# A minibinder against lysozyme, round by round

Our target is lysozyme.

Target sequence: MDEDNEAQLVVELRVDEGVRYTPYRDTKGFLTVGAGHNLDASPLPDGWTYPLTDDLVNVLLESDLQNVFDDLDNALPWWRGMDDVRQRVICNMCFNLGLTKLLGFRNTLTAMRQGRYADAATGMLASAWASQVGARAARLANMMKNGV

Starting binder: MIKFLKALKKDFARFIDSILKNNSDYLSEEEKAFLKALRRSFKKMIIKMLLPAAYEENRRYGGGRR

The predicted pose of the binder on its target:
Amino acid sequence: MDEDNEAQLVVELRVDEGVRYTPYRDTKGFLTVGAGHNLDASPLPDGWTYPLTDDLVNVLLESDLQNVFDDLDNALPWWRGMDDVRQRVICNMCFNLGLTKLLGFRNTLTAMRQGRYADAATGMLASAWASQVGARAARLANMMKNGV
Amino acid sequence: MIKFLKALKKDFARFIDSILKNNSDYLSEEEKAFLKALRRSFKKMIIKMLLPAAYEENRRYGGGRR
């Protein structure tokens, strides 16, 4: 993913996850801060104080994204062959779902790999994930289908 | 330090992207893969340096301490 495309993904994830500068429990009960940063999985060092600065929110988000890219490189190495928009879609899904749940989208991922993006979008909307996240899934499926 | 590291991260990534774009015909697939891996590795290194700097800034100014 090139630098300008990653910057756009950061913008989209800040909107989709919301930005909170003090810890809260997300809809799944995980202690969360920043733009979807899971404190239960990736604690901050001792002596950390709140509220976070916006710079730190962005640094945490970029750090979490490198883990997403590593996960996708290991499990779905074809993902970098897609266009910029569809790269952002699969990264957003992986960030939200985690790699294990993303890998359960077998037919949808096969459609992405083969460039059958309308079929992939249909598979995204048919999922339990789409019911859980609502408008986020609708927007991402439209991006998958149309490439914009 | 944070400002410097953020600029370095951005400029290095754009420099590598420029090399890949402008030299596509002269680079082998192995050389392209190396440059892409180098860009990723450098970004990870900078983020590792940025996190401690951001934590120290947060300690100074978060929570109302002076």
């Amino acid at each position: 993913m090139d630098e300008d495309n990653e910057a756009q993904l950061v913008v989209e994830l800040r909107v989709d996850e919301g930005v909170r500068y003090t810890p809260y429990r997300d809809t799944k009960g995980f202690l969360t801060v920043g733009a979807g940063h899971n404190l239960d999985a990736s604690p901050l060092p001792d002596g950390w104080t709140y509220p976070l600065t916006d710079d730190l929110v962005n640094v945490l988000l970029e750090s979490d994204l490198q883990n997403v890219f590593d996960d996708l490189d290991n499990a779905l190495p074809w993902w970098r062959g897609m266009d910029d928009v569809r790269q952002r879609v699969i990264c957003n899904m992986c960030f939200n779902l985690g790699l294990t749940k993303l890998l359960g989208f077998r037919n949808t991922l096969t459609a992405m790999r083969q460039g059958r993006y309308a079929d992939a979008a249909t598979g995204m909307l048919a999922s339990a994930w789409a019911s859980q996240v609502g408008a986020r899934a609708a927007r991402l499926a439209n991006m998958m289908k149309n490439g914009v | 330090m944070i400002k410097f590291l953020k600029a370095l991260k951005k400029d290095f990534a754009r420099f590598i992207d420029s090399i890949l774009k402008n030299n596509s015909d002269y680079l082998s697939e192995e050389e392209k893969a190396f440059l892409k891996a180098l860009r990723r590795s450098f970004k990870k290194m900078i983020i590792k340096m940025l996190l401690p700097a951001a934590y120290e800034e947060n300690r100074r100014y978060g929570g109302g301490r002076r």

Every structure and binding outcome we discuss is computed, and none is measured.

## The binder's two helices and its tail

We begin with R14Y, which is predicted to strengthen binding. Arg14, on the binder's first helix, has no lasting contact, whereas tyrosine rests against target Glu3 and Asp4 and hydrogen-bonds to Asp4. Binder Asp17 also engages target Asp2 and Glu3, so the ring may help seat this helix. The variant becomes the reference, our running best and the basis for further substitutions.

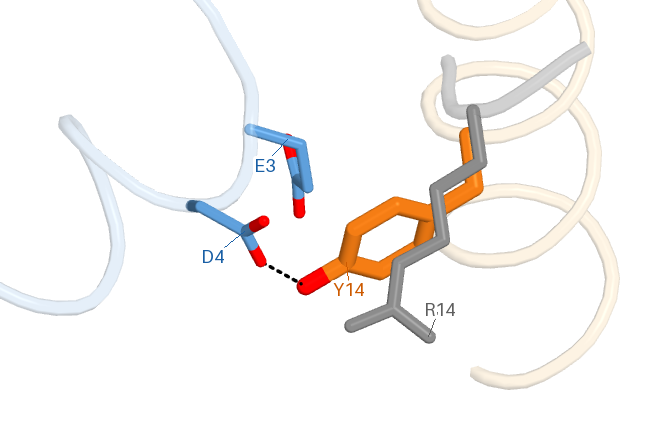
R14Y beside target Glu3 and Asp4, with the old side chain gray, the new one orange and target residues blue. Throughout, dashed lines are the polar contacts of just the one model drawn; the description keeps to bonds found in a majority of the models.

Following Y14F and Y61V, the binder is expected to bind more weakly. Phe14 loses the tyrosine's contacts, and binder Asp17 lets go too. Binder Tyr61 only grazes target Thr53, so I suspect the missing hydroxyl at 14, though the pair cannot prove it.

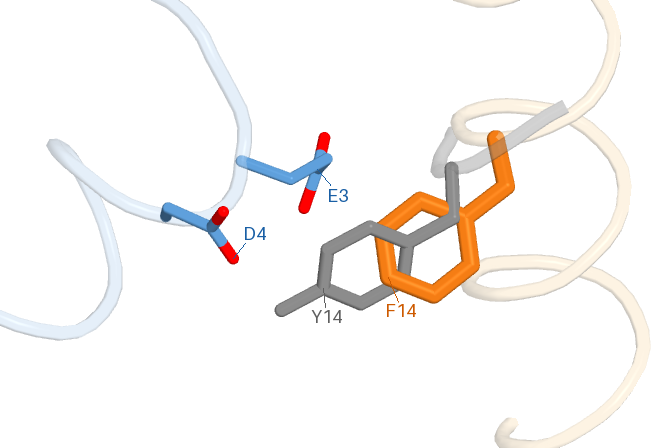
Y14F beside target Glu3 and Asp4.

Our calculations indicate that N58F with Y61L disfavors complex formation. Asn58, on the binder's second helix, hydrogen-bonds to a target loop at Thr49 and Thr53. Phenylalanine still packs there but cannot make those bonds, a plausible cost. Binder Leu61 finds no steady partner.

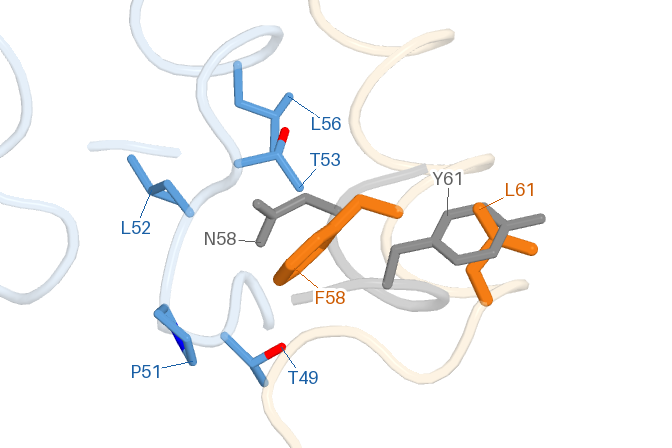
N58F and Y61L near target Thr49, Thr53 and Leu56.

The I47V and E57D substitutions compromise predicted affinity. Binder Ile47 lies against Glu62, Ser63 and Gln66 of a target helix, and the shorter valine misses Gln66. Binder position 57 no longer crowds the like-charged target Asp55, but any relief is apparently outweighed.

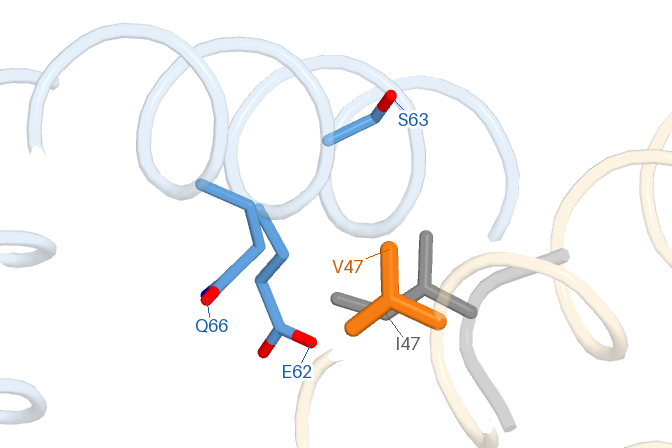
I47V against target Glu62, Ser63 and Gln66.

With K3E and A53L installed, the design is predicted to be a superior binder, and both carry forward. The contacts don't explain this: binder position 53 has no steady partner before or after, and the new glutamate sits near the like charge of target Asp55.

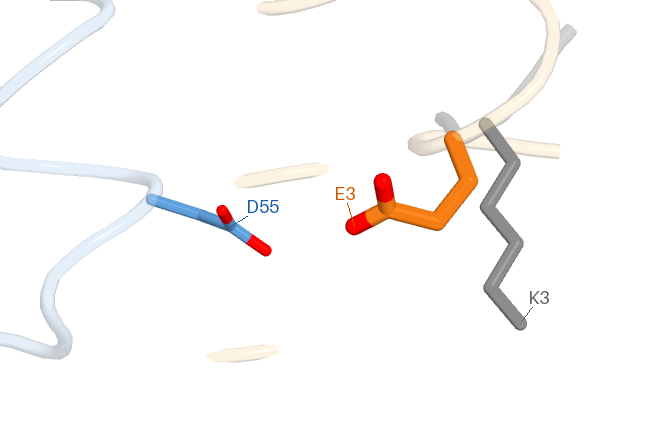
K3E near target Asp55.

Variant R66Y, modelled against the target, shows about the same affinity. The binder's tail gives up a salt bridge to target Asp55, which suggests that this bridge contributes little. We keep the reference.

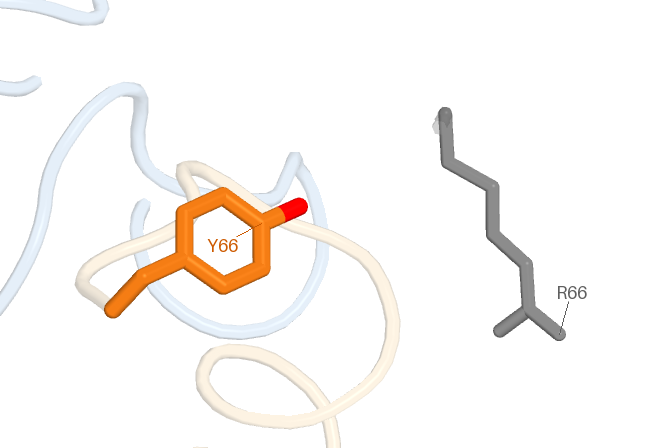
R66Y, with the old binder laid onto the new pose and no target residue near enough to draw.

## Around binder position 58

In the next round, D17N with N58Y is predicted to weaken binding greatly. In the reference, binder Asp17 hydrogen-bonds to the backbone of target Glu3, and binder Asn58 to that of target Thr49, Pro51 and Thr53. A tyrosine ring may fit that loop poorly, but the variant cannot be placed reliably enough to check.

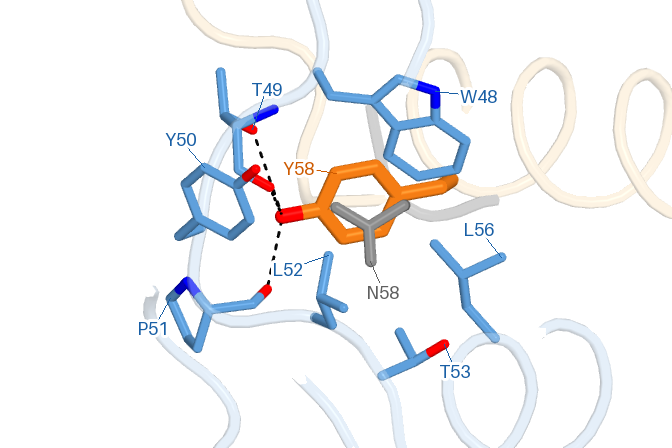
N58Y at the target stretch from Trp48 to Thr53, with Leu56.

Following R40T and N58M, the modelled binder holds the target more weakly. Methionine packs against target Thr49, Leu52 and Leu56 but drops the amide's hydrogen bonds, while binder position 40 ceases to crowd target Arg80. Again, packing seems a poor trade for polar bonds, though either substitution could be responsible.

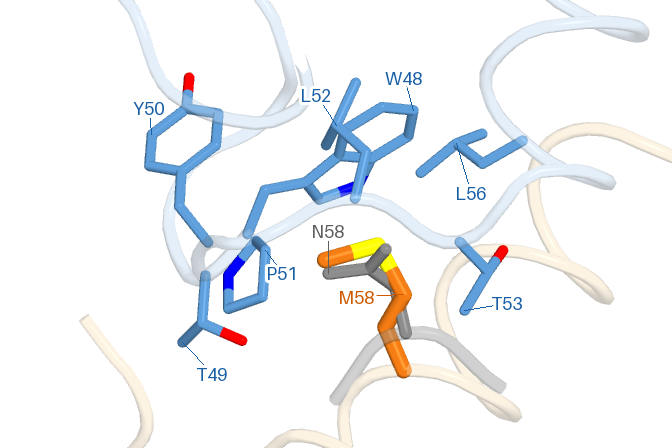
N58M among target Thr49, Leu52, Thr53 and Leu56.

Our calculations indicate that A13N with N58I strongly disfavors the complex, leaving no trustworthy structure. In the reference, binder Ala13 sits against target Glu3, where room may be limited. At 58, isoleucine has no polar group to offer the target loop's backbone.

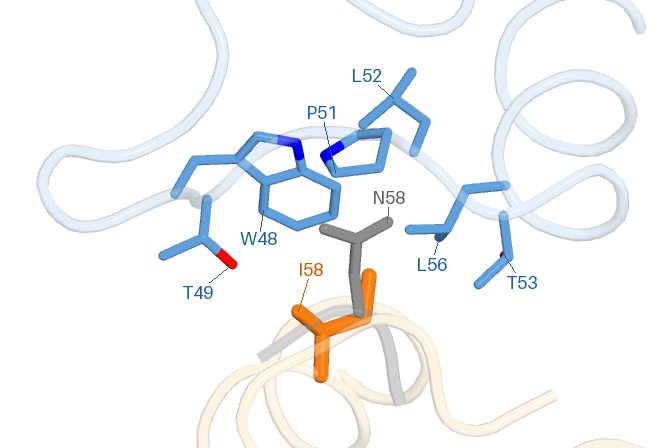
N58I beside target Trp48, Thr49, Pro51 and Thr53.

The N23I and A54M substitutions boost predicted affinity, and both join the reference. Binder Ala54 touches only target Leu56, while the longer, flexible methionine also reaches Asp55 and Val59. Binder Asn58 loses some loop contacts, and position 23 stays off the interface. Broader packing is a likely explanation, although A54M is not tested alone.

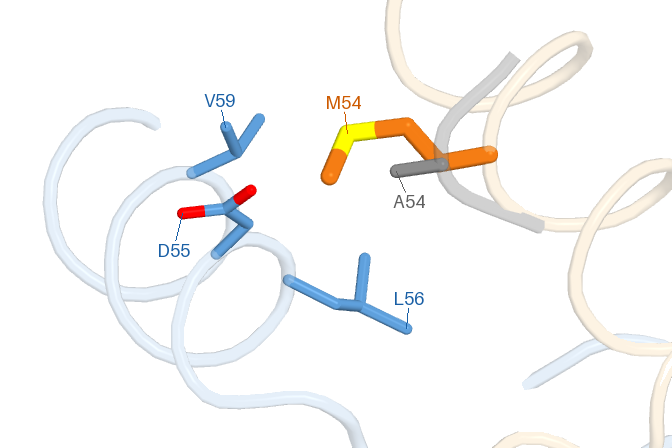
A54M against target Asp55, Leu56 and Val59.

With Y14R and N58Q installed, we expect an inferior binder. Arginine keeps contact with target Glu3 and forms a salt bridge with Asp4. Glutamine still hydrogen-bonds to the target loop but leaves its Trp48, and binder Tyr55 shifts along that loop. Even a slightly longer amide may disturb the fit, but we cannot separate the two effects.

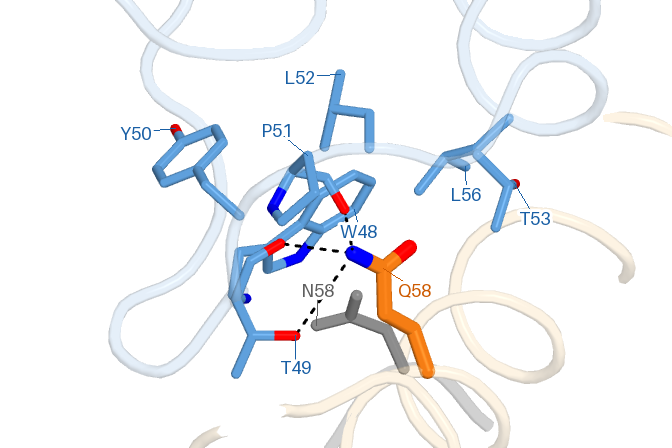
N58Q beside target Trp48, Thr49 and Pro51.

## The target's helical face and N-terminal end

Variant I47K, modelled against the target, shows a large loss in affinity, with no dependable structure. In the reference, binder Ile47 lies against target Glu62 and Ser63. A nearby glutamate might seem to invite lysine, yet this single substitution suggests that the site needs nonpolar packing and cannot comfortably bury a charge.

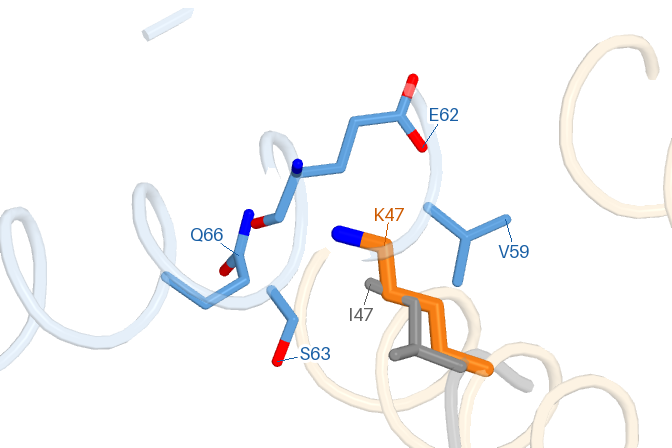
I47K facing target Val59, Glu62, Ser63 and Gln66.

Next, D17N with R39F is predicted to weaken binding sharply. Binder Arg39 forms a salt bridge with target Glu3, touches Asp2 and hydrogen-bonds to the backbone of Met1; phenylalanine merely leans on Glu3. Binder Asn17 hardly reaches the target and Tyr14 detaches, so this polar network appears to unravel together.

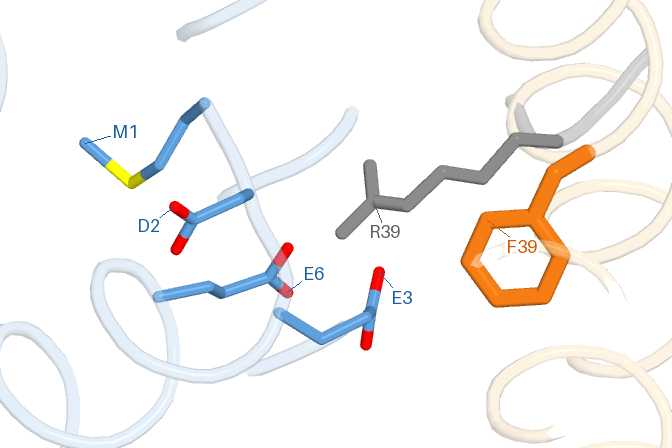
R39F near target Met1, Asp2, Glu3 and Glu6.

Following A13W and R40D, the binder is expected to bind far more weakly. Aspartate could in principle complement target Arg80, while tryptophan may be too bulky where alanine meets target Glu3. Without a reliable structure, both ideas remain conjecture.

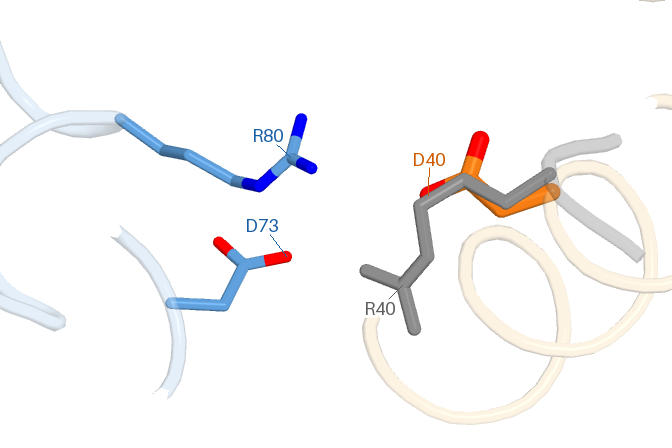
R40D near target Asp73 and Arg80.

Our calculations indicate that Y14H with I47N heavily disfavors complex formation. Histidine stays on target Glu3 but loses Asp4. Asparagine only brushes the target helix, and binder Leu50 comes away from target Val59. This fits a need for hydrophobic bulk at 47, though both substitutions may contribute.

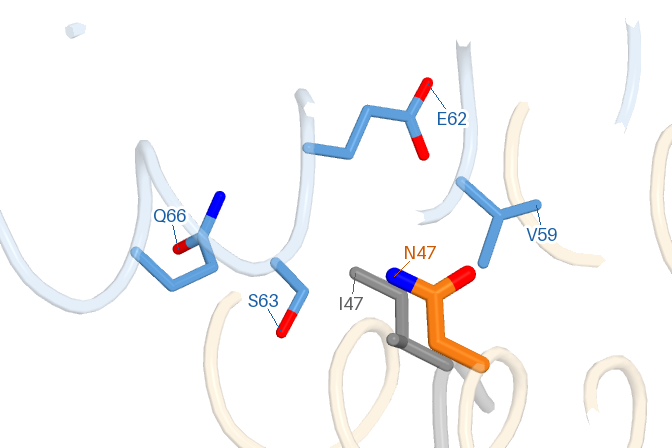
I47N facing target Val59, Glu62, Ser63 and Gln66.

The R39F and R40E substitutions compromise predicted affinity. Binder Glu40 gains a salt bridge to target Arg80 and a hydrogen bond to the Met1 backbone, but approaches the like-charged target Asp73. Binder Phe39 again lacks the arginine's polar bonds, and Tyr14 again detaches, hinting that Arg39 supports this corner.

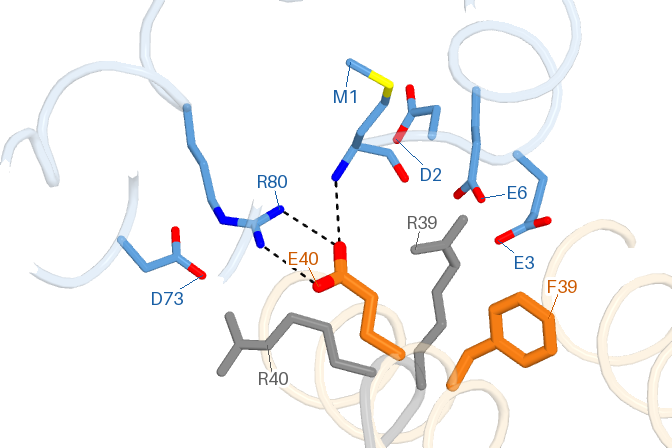
R39F and R40E with target Met1, Glu3, Asp73 and Arg80.

With K6I and D17E installed, we predict a roughly equivalent binder, and the reference stays. Binder position 6 trades its salt bridge with target Asp55 for packing. The longer Glu17 keeps the backbone bond to target Glu3 and packs more widely, but meets more negative charge. Gains and losses may cancel.

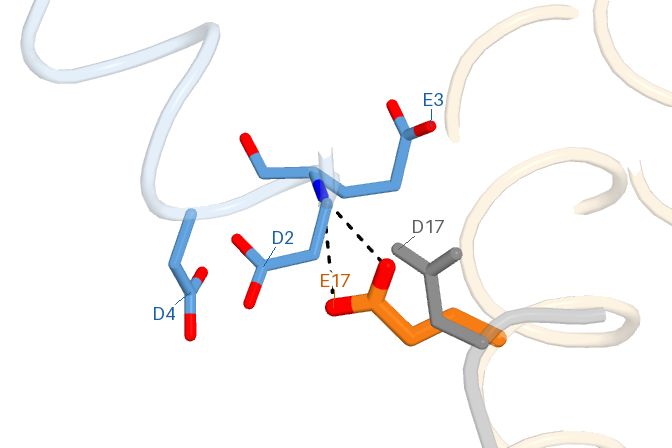
D17E beside target Asp2, Glu3 and Asp4.

The variant with Y14K and K36R, modelled against the target, shows a gain in affinity and becomes the reference. Binder Lys14 lies along target Glu3 and forms a salt bridge with Asp4, while binder Arg36 rests on target Arg80 despite their like charges. The binder also shifts, and its Arg39 gains a bridge to target Glu6. Better charge pairing may explain the result, but neither substitution can claim it alone.

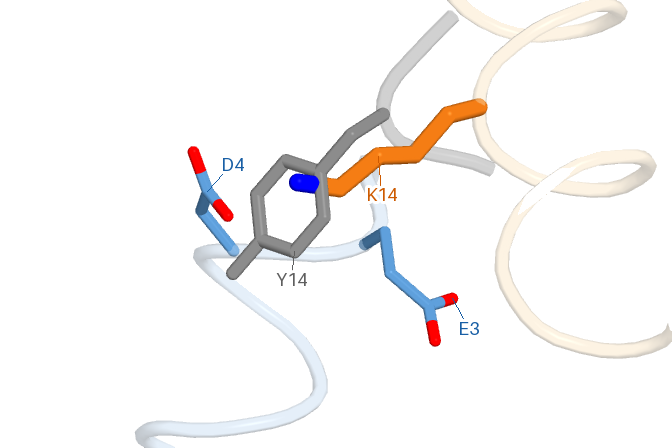
Y14K beside target Glu3 and Asp4.

In the following round, R39Y with R40Y is predicted to weaken binding greatly. In the shifted reference, binder Arg39 bridges to target Glu3 and Glu6, and binder Arg40 to target Asp70 and Asp73. The tyrosines hydrogen-bond to target Glu3 and Arg80 as the binder moves again, but neutral rings probably cannot replace those salt bridges.

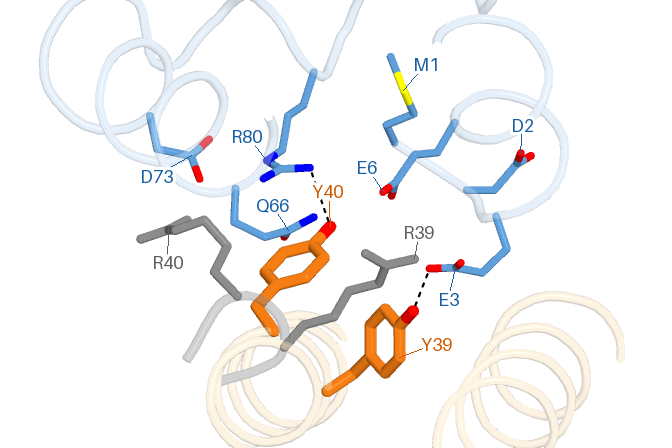
R39Y and R40Y with target Glu3, Glu6, Asp73 and Arg80.

## The interface as a whole

The best design carries K3E, R14K, N23I, K36R, A53L and A54M relative to the start, and is predicted to bind far better, with a confidently modelled interface.

Its sequence: MIEFLKALKKDFAKFIDSILKNISDYLSEEEKAFLRALRRSFKKMIIKMLLPLMYEENRRYGGGRR

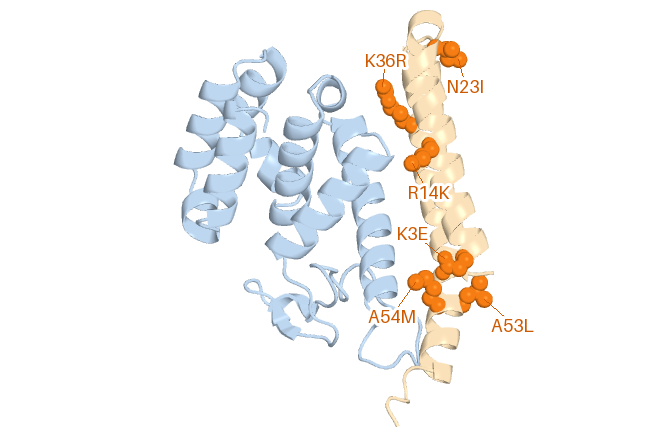
The final complex, with the target pale blue, the binder pale orange and side chains that differ from the start as orange spheres.

So what does this target want? The predictions favor a nonpolar strip on the binder's second helix, where Ile47, Leu51 and Met54 surround target Val59. They also favor long, positive side chains facing the target's acids: binder Lys6 at target Asp55, Lys9 at Glu62, Lys14 at Asp4, Arg39 and Lys43 at Glu3 and Glu6, and Arg40 at Asp70 and Asp73. Charge alone is not enough, since at binder position 14 a hydrogen-bonding tyrosine outperforms the starting arginine.

The predictions also favor keeping an acidic residue at binder position 17, bonded to the target backbone, and asparagine at 58. Every replacement of Asn58 fares worse, although each comes with a second substitution, and in the final structure it only rests against target Thr53. Avoid a charge at binder position 47 and, on the weaker evidence of paired substitutions, smaller or polar residues there, aromatic rings at 39 and larger side chains at 13.